Mutating a nanobody against N(4)-acetylcytidine amidohydrolase

An arginine on a short helix near the target's N-terminus marked this site, with both CDR2 and CDR3 of the starting nanobody lying against it. The target was N(4)-acetylcytidine amidohydrolase from Gammaproteobacteria. All structures and outcomes here were computed, and none was measured in an experiment.

Target sequence: MTFFARFEDDILAGKKTITIRDEAESHYVPGSIVTVSTLEQGRVFCQLKILSVTPVHLSQLNEFHAEQENMSLPQLKSVIQEIYPGLEQLFVIDYQIYSSNV

Starting nanobody: DVQLVESGGGLVNPGGSLRLSCAASGRTFSYYIVGWFRQAPGKEREFVVAISDDGKTTDAVSLEGRFTISRDNAKNTVYLQINSLRPEDTAVYYCASWYPILGHDRDRLKKLAYWGQGTLVTVSS

Backbone model:
Amino acid sequence: MTFFARFEDDILAGKKTITIRDEAESHYVPGSIVTVSTLEQGRVFCQLKILSVTPVHLSQLNEFHAEQENMSLPQLKSVIQEIYPGLEQLFVIDYQIYSSNV
Amino acid sequence: DVQLVESGGGLVNPGGSLRLSCAASGRTFSYYIVGWFRQAPGKEREFVVAISDDGKTTDAVSLEGRFTISRDNAKNTVYLQINSLRPEDTAVYYCASWYPILGHDRDRLKKLAYWGQGTLVTVSS
Repeated sequence: MTFFARFEDDILAGKKTITIRDEAESHYVPGSIVTVSTLEQGRVFCQLKILSVTPVHLSQLNEFHAEQENMSLPQLKSVIQEIYPGLEQLFVIDYQIYSSNV
Repeated sequence: DVQLVESGGGLVNPGGSLRLSCAASGRTFSYYIVGWFRQAPGKEREFVVAISDDGKTTDAVSLEGRFTISRDNAKNTVYLQINSLRPEDTAVYYCASWYPILGHDRDRLKKLAYWGQGTLVTVSS
């Protein structure tokens, strides 16, 4: 599982506990342990335990989802539509730190 | 729509330094991750360094810290300082910007990013 490096500190601090993905990244299994790396560098920085993978429609995104992406809710919805025009089916992956030693 | 213009490329001797600039128009850079990629002749475009909207930097491990990125949000500009240049650093250098969501793998990132036209850096051999 990869994250932009800007999220590393928030993930390790337990402040970022979800990630929003599309169907191509919805295959994670609740209870599994995943190795996490930065997208930019490919550097492994922790392991996460997957807690849930929840289908969420774009219209169901709320202020918590936006906070977790460091955006306003209108901005989050707008950005998703700019990246993937017409995409409405999203997946919220909830996780917790399993190991911060890699 | 974001438009990116790179500048500062040129011919340089081995061991020399260059500073590249990437100026953006159309949107405020402060909400984007900005990165530099390069493409040497006959090679695929490869990641060099990125700076996030909060100023955190990430460089490619193989470059041994020779490449330093910085941003000036007031000027909507990102800079790449390249030190200790080697002949293998000869490439077209591209600035790119992207939102920090949904595009989490490098192949999808390349498809989702706004790209400049590139600036050529030539290190004499």

Numbering runs sequentially along each chain rather than by an antibody scheme. Residues belong to the nanobody unless marked as the target's. Each variant added one mutation to the running best, initially the starting design.

Asp54Asn changed a CDR2 residue that only grazed that arginine, target Arg6. The predicted effect was positive, and the variant became the running best. Asn54 grazed Arg6 too, while Pro100 lost contact with target Met71. These contacts did not explain the gain, though they suggested that no negative charge was needed here.

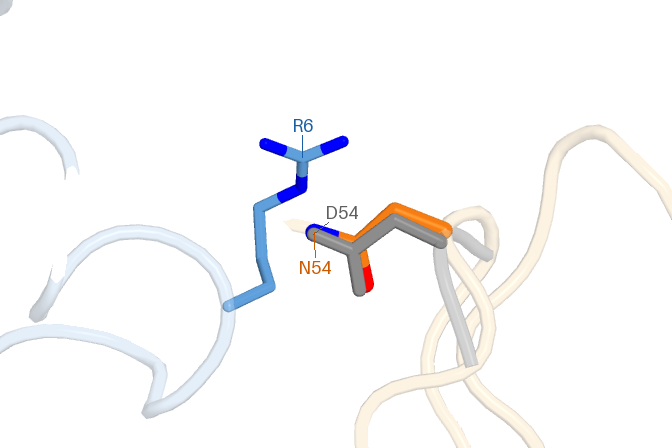
Asp54Asn beside target Arg6, with the old side chain gray, the new one orange and target residues blue. In every panel, a dashed line is a polar contact in that particular model; only those that persist from model to model count as bonds in the text.

Arg106Ser replaced a CDR3 arginine that hydrogen-bonded to the backbone of target Leu39 and Glu40. The variant was far inferior by the score. Serine scarcely reached Leu39, and Pro100 came away from target Phe4. The side chain was probably too short to span the gap to the Leu39 loop.

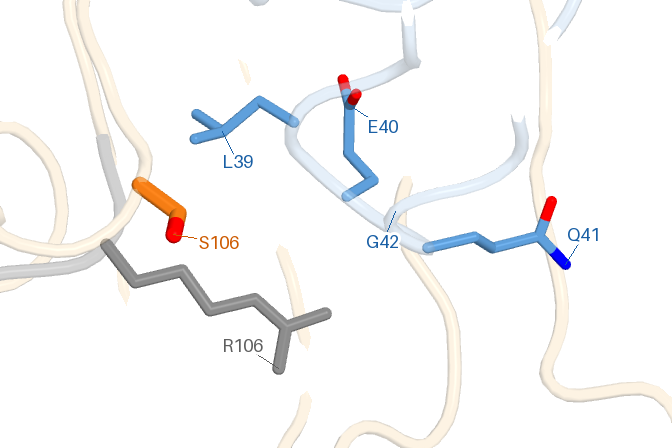
Arg106Ser with target Leu39, Glu40, Gln41 and Gly42.

Ser52Asp altered a CDR2 serine in slight contact with target Arg6. It was expected to reduce affinity sharply. The complex could not be modelled with confidence, so any reason was tentative, but a second carboxylate directly beside Asp53 may have been hard to accommodate.

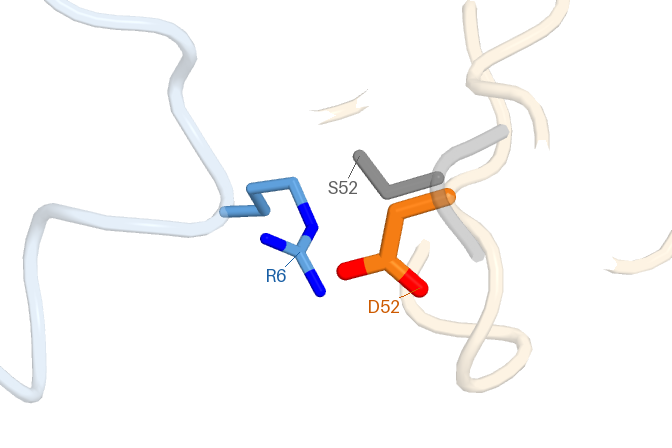
Ser52Asp near target Arg6.

Gly103Ile added a side chain in CDR3 where glycine had brushed target Phe4, Glu25 and Leu39. This variant was superior by the score and was carried forward. Ile103 packed against Phe4, and the Leu102 backbone gained a hydrogen bond to target Tyr84. Covering the aromatic ring with a hydrophobic group plausibly outweighed the losses: Pro100 and His104 left Phe4, and Arg108 gave up its salt bridge to target Glu25.

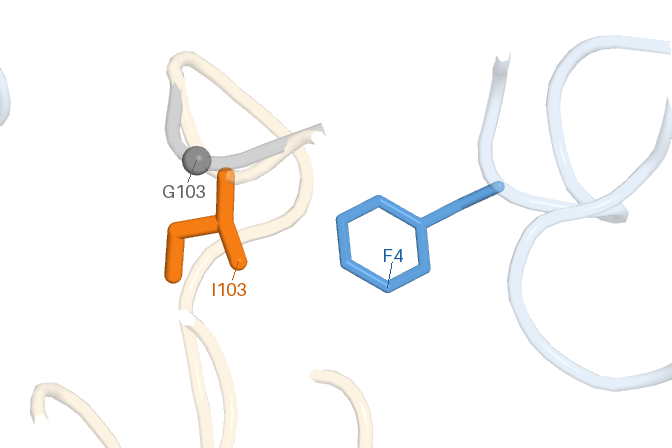
Gly103Ile with target Phe4.

Tyr31Ile exchanged a CDR1 ring that rested on target Gln75. The predicted effect was neutral, and the running best stood. Isoleucine only skimmed target Gln75 and Val79, while Lys56 lost a hydrogen bond to the backbone of target Ala5 and neared the like-charged target Arg43. The ring apparently contributed little.

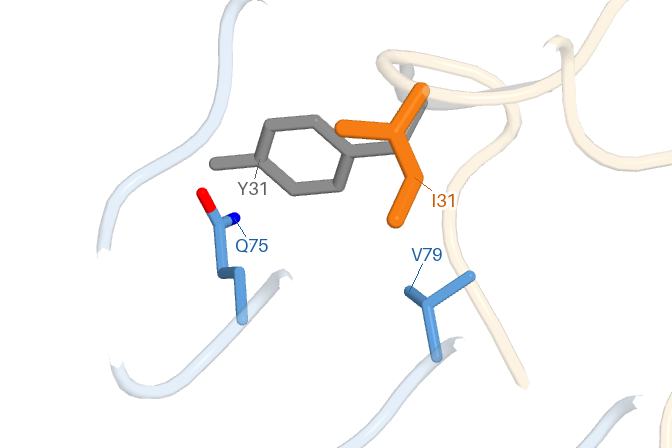
Tyr31Ile with target Gln75 and Val79.

Arg108Thr replaced a CDR3 residue that formed a salt bridge with target Asp22. The two designs were about level by the score, so arginine stayed. Threonine made only glancing contact with target Tyr84. Leu102 gained packing on target Ile83, but its backbone hydrogen bond was lost, as was the bond from Lys56 to target Ala5. The salt bridge seemed dispensable, perhaps because water competes well for such charges.

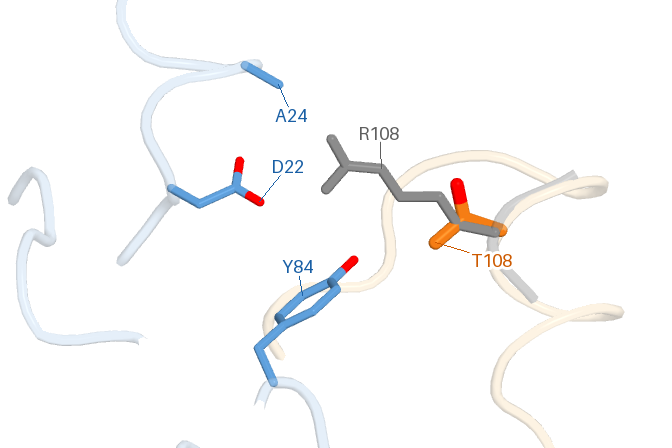
Arg108Thr with target Asp22, Ala24 and Tyr84.

Tyr99Met changed a CDR3 tyrosine that lay on target Val79, Glu82 and Ile83 and hydrogen-bonded to Glu82. The mutation was expected to reduce affinity and was dropped. Methionine covered the same helical residues but could not make that bond. Tyr32 bonded to Glu82 instead, while Asn54, Lys56 and Pro100 lost contacts. A rigid ring with a hydroxyl probably fitted this partly polar surface better than a flexible chain.

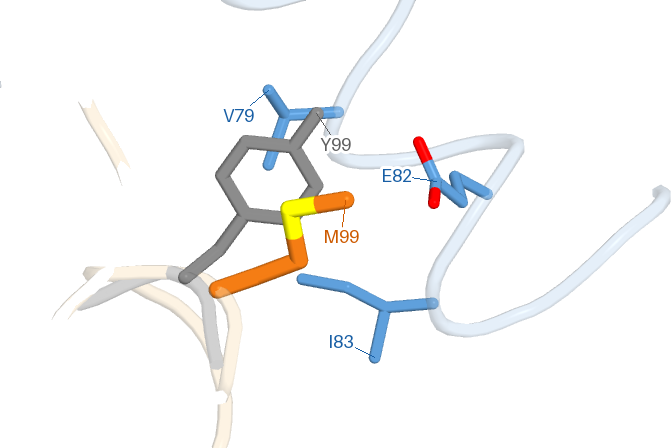
Tyr99Met with target Val79, Glu82 and Ile83.

Asp53Ala removed the CDR2 carboxylate that paired with target Arg6. The predicted effect was strongly negative. Alanine hardly touched the arginine, Asn54 lost the packing it had by then acquired there, and Lys56 lost a salt bridge to target Glu8. Unlike the pair at position 108, this one appeared to anchor its loop.

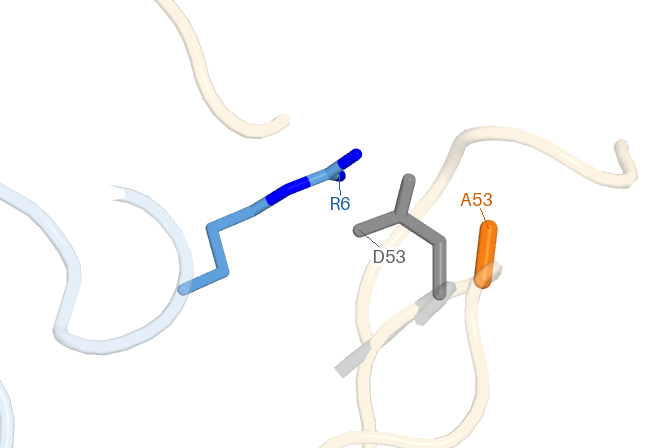
Asp53Ala beside target Arg6.

Leu102Ile moved the branch point of a CDR3 side chain that sat against target Arg21, Ile80 and Tyr84, with a backbone hydrogen bond to Tyr84. The variant was inferior by the score. Isoleucine touched target Ile20, Arg21, Ile80 and Ile83 but lost Tyr84, and Ile103 slipped off target Phe4. Branching nearer the backbone likely disturbed the fit of the loop.

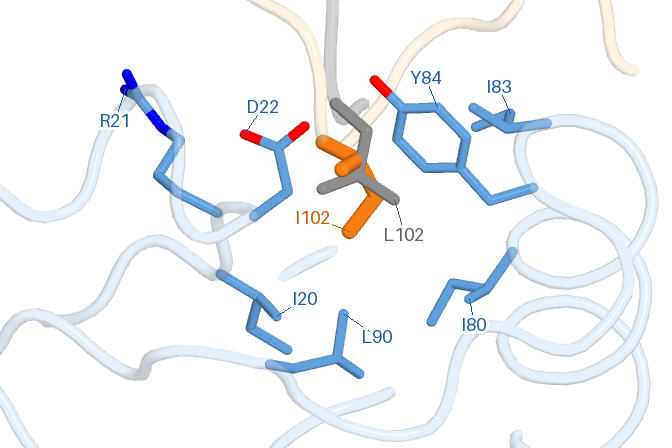
Leu102Ile with target Ile20, Arg21, Asp22, Ile80, Ile83, Tyr84 and Leu90.

Leu102Glu put a charge in place of the same leucine, with its contacts to target Arg21, Ile80 and Tyr84. This was expected to reduce affinity greatly. Glutamate lay elsewhere, against target Phe3 and Phe7, making a salt bridge to target Lys16 and hydrogen bonds to target Thr19 and Ile20. Those bonds probably could not repay the lost hydrophobic packing and the approach to the negative target Glu69.

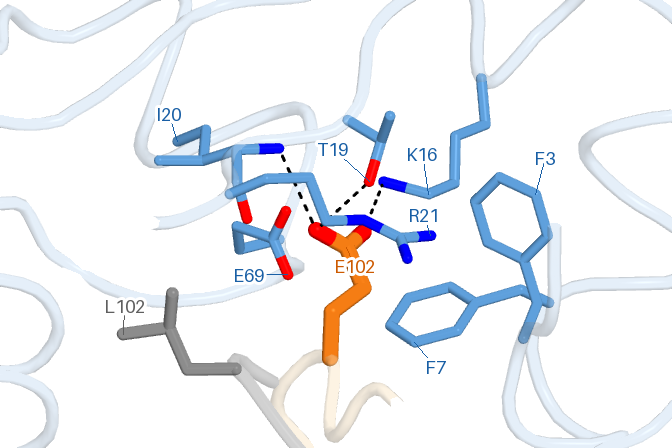
Leu102Glu with target Phe3, Phe7, Lys16, Thr19, Ile20, Arg21 and Glu69.

Asn54Gln lengthened the CDR2 amide that packed against target Arg6. The predicted effect was negative, and asparagine was kept. Glutamine only brushed target Arg6 and Asn70, and Ser52 also lost its packing on Arg6. Taken with Asp54Asn, this suggested that the position suited a side chain both short and neutral.

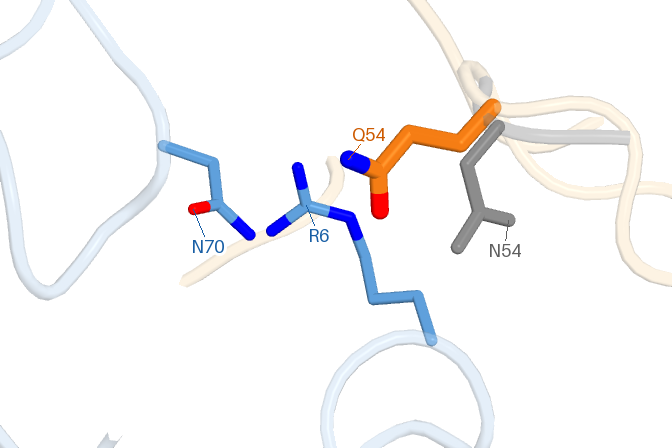
Asn54Gln with target Arg6 and Asn70.

Thr58Val swapped a hydroxyl for a methyl on a CDR2 residue lying against target Glu40 and Gln41. It was expected to enhance affinity and joined the running best. Valine kept both contacts and added target Ala5, while Arg106 gained packing on target Leu39 and Lys56 lost its hydrogen bond to Ala5. A nonpolar group of the same shape likely sat more comfortably beside the alanine.

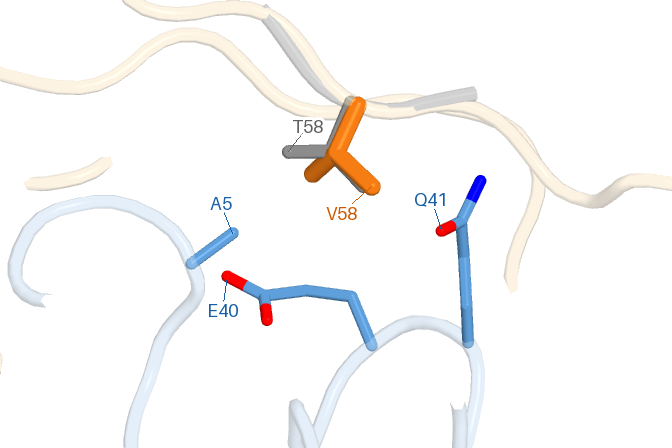
Thr58Val with target Ala5, Glu40 and Gln41.

Leu102Ile was then tried with Val58 in place, the leucine still contacting target Arg21, Ile80 and Tyr84. This time the variant was far inferior by the score. Isoleucine met target Ile20, Arg21, Asp22 and Ile80, again losing Tyr84 and displacing Ile103 from target Phe4, and Arg106 lost its packing on target Leu39. The repeated shift suggested that leucine's shape helped position its neighbours.

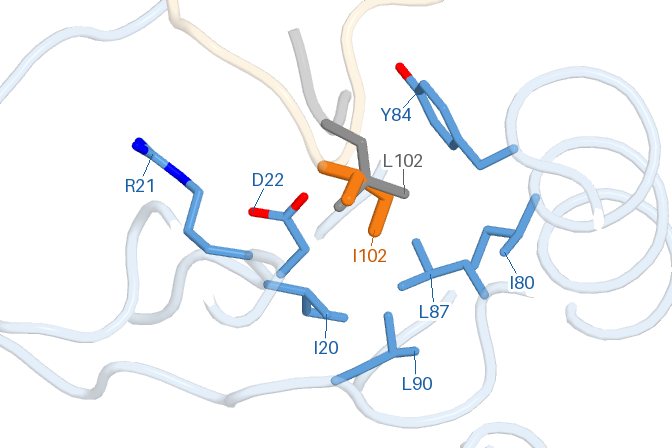
Leu102Ile with target Ile20, Arg21, Asp22, Ile80, Tyr84, Leu87 and Leu90.

His104Phe replaced a CDR3 ring that hydrogen-bonded to target Arg21 and lay against it and target Glu25. Predicted affinity was essentially unchanged, and histidine remained. Phenylalanine kept the packing without the bond, so the flat ring may have mattered more than its polarity.

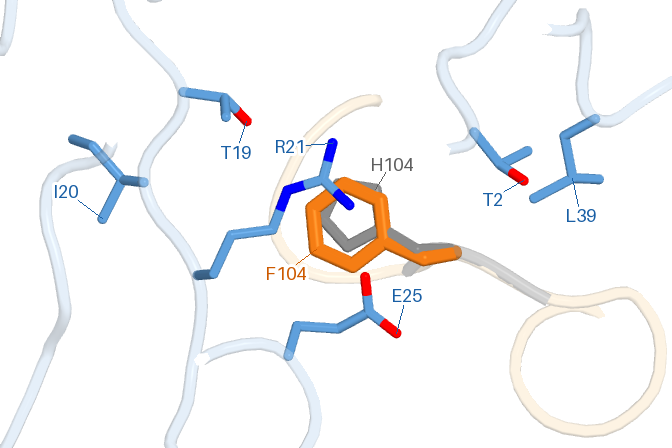
His104Phe with target Thr2, Thr19, Ile20, Arg21, Glu25 and Leu39.

Arg106Met changed the arginine that now packed on target Leu39 as well as bonding to the backbone of target Leu39 and Glu40. The predicted effect was positive, and the mutation was retained. Methionine kept the packing and made neither bond. Set beside Arg106Ser, this implied that reach mattered more than hydrogen bonding, and that a long nonpolar chain could cover Leu39 without the cost of stripping water from a charge.

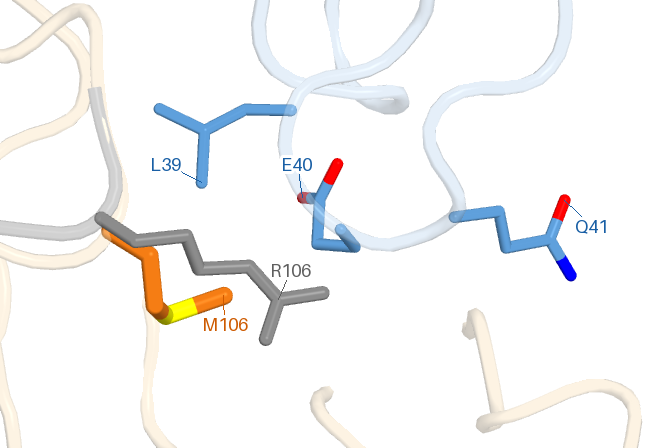
Arg106Met with target Leu39, Glu40 and Gln41.

Tyr31Ile was tested on this newer design, where the tyrosine touched target Met71 as well as Gln75. Neither residue was clearly superior by the score, and tyrosine stayed. Isoleucine again made only faint contact with target Gln75 and Val79, supporting the view that this position carried little of the interface.

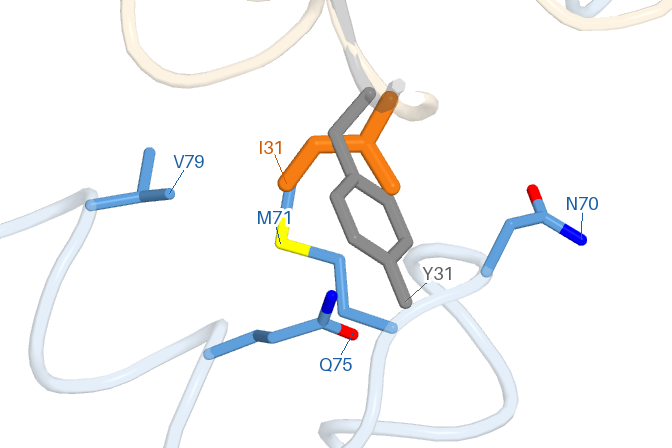
Tyr31Ile with target Asn70, Met71, Gln75 and Val79.

Val58Tyr enlarged the CDR2 residue nestled among target Ala5, Glu40 and Gln41. The predicted effect was strongly negative. Tyrosine packed on target Ala5 and Arg6 and left Glu40 and Gln41, while Asn54 and Lys56 lost their packing on that helix. The ring was probably too bulky for a space that threonine and valine had fitted.

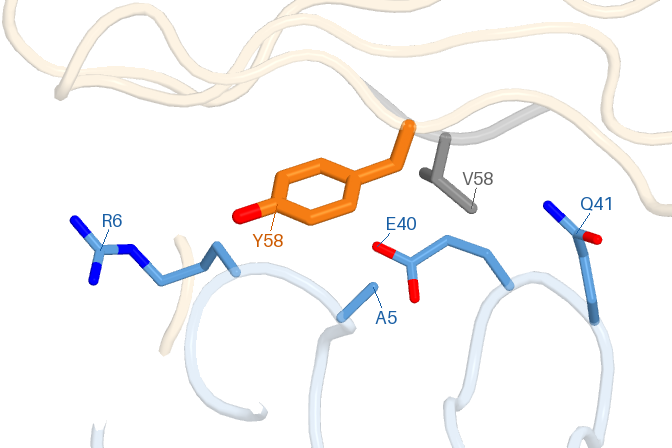
Val58Tyr with target Ala5, Arg6, Glu40 and Gln41.

The best design overall combined Asp54Asn, Thr58Val, Gly103Ile and Arg106Met. It was far superior to the start by the score, and its interface was predicted with confidence.

Final nanobody: DVQLVESGGGLVNPGGSLRLSCAASGRTFSYYIVGWFRQAPGKEREFVVAISDNGKTVDAVSLEGRFTISRDNAKNTVYLQINSLRPEDTAVYYCASWYPILIHDMDRLKKLAYWGQGTLVTVSS

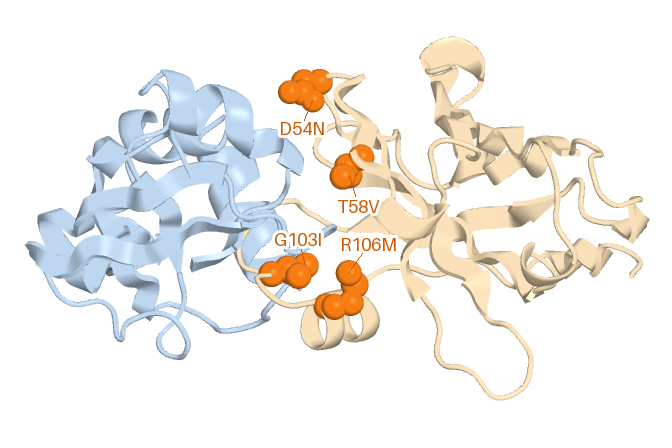
The final complex, with the target pale blue, the nanobody pale orange and side chains that differ from the start as orange spheres.

Against this target, the predictions favored a precisely placed charge amid closely fitted nonpolar side chains. In CDR2, they favored Asp53 paired with target Arg6, flanked by serine at 52 and a short neutral amide at 54, with a compact hydrophobic residue at 58 between target Ala5 and the Glu40 loop. In CDR3, they favored tyrosine at 99 on the helix bearing target Glu82, leucine at 102 against target Ile80 and Tyr84, a hydrophobic side chain at 103 over target Phe4, and a long nonpolar one at 106 reaching target Leu39. Positions 31, 104 and 108 tolerated the substitutions tried. The changes to avoid, by these predictions, were losing the charge at 53, adding an acid at 52 or 102, lengthening 54, putting a large ring at 58, trading the tyrosine at 99 for methionine, branching 102 near the backbone and cutting 106 down to a small residue.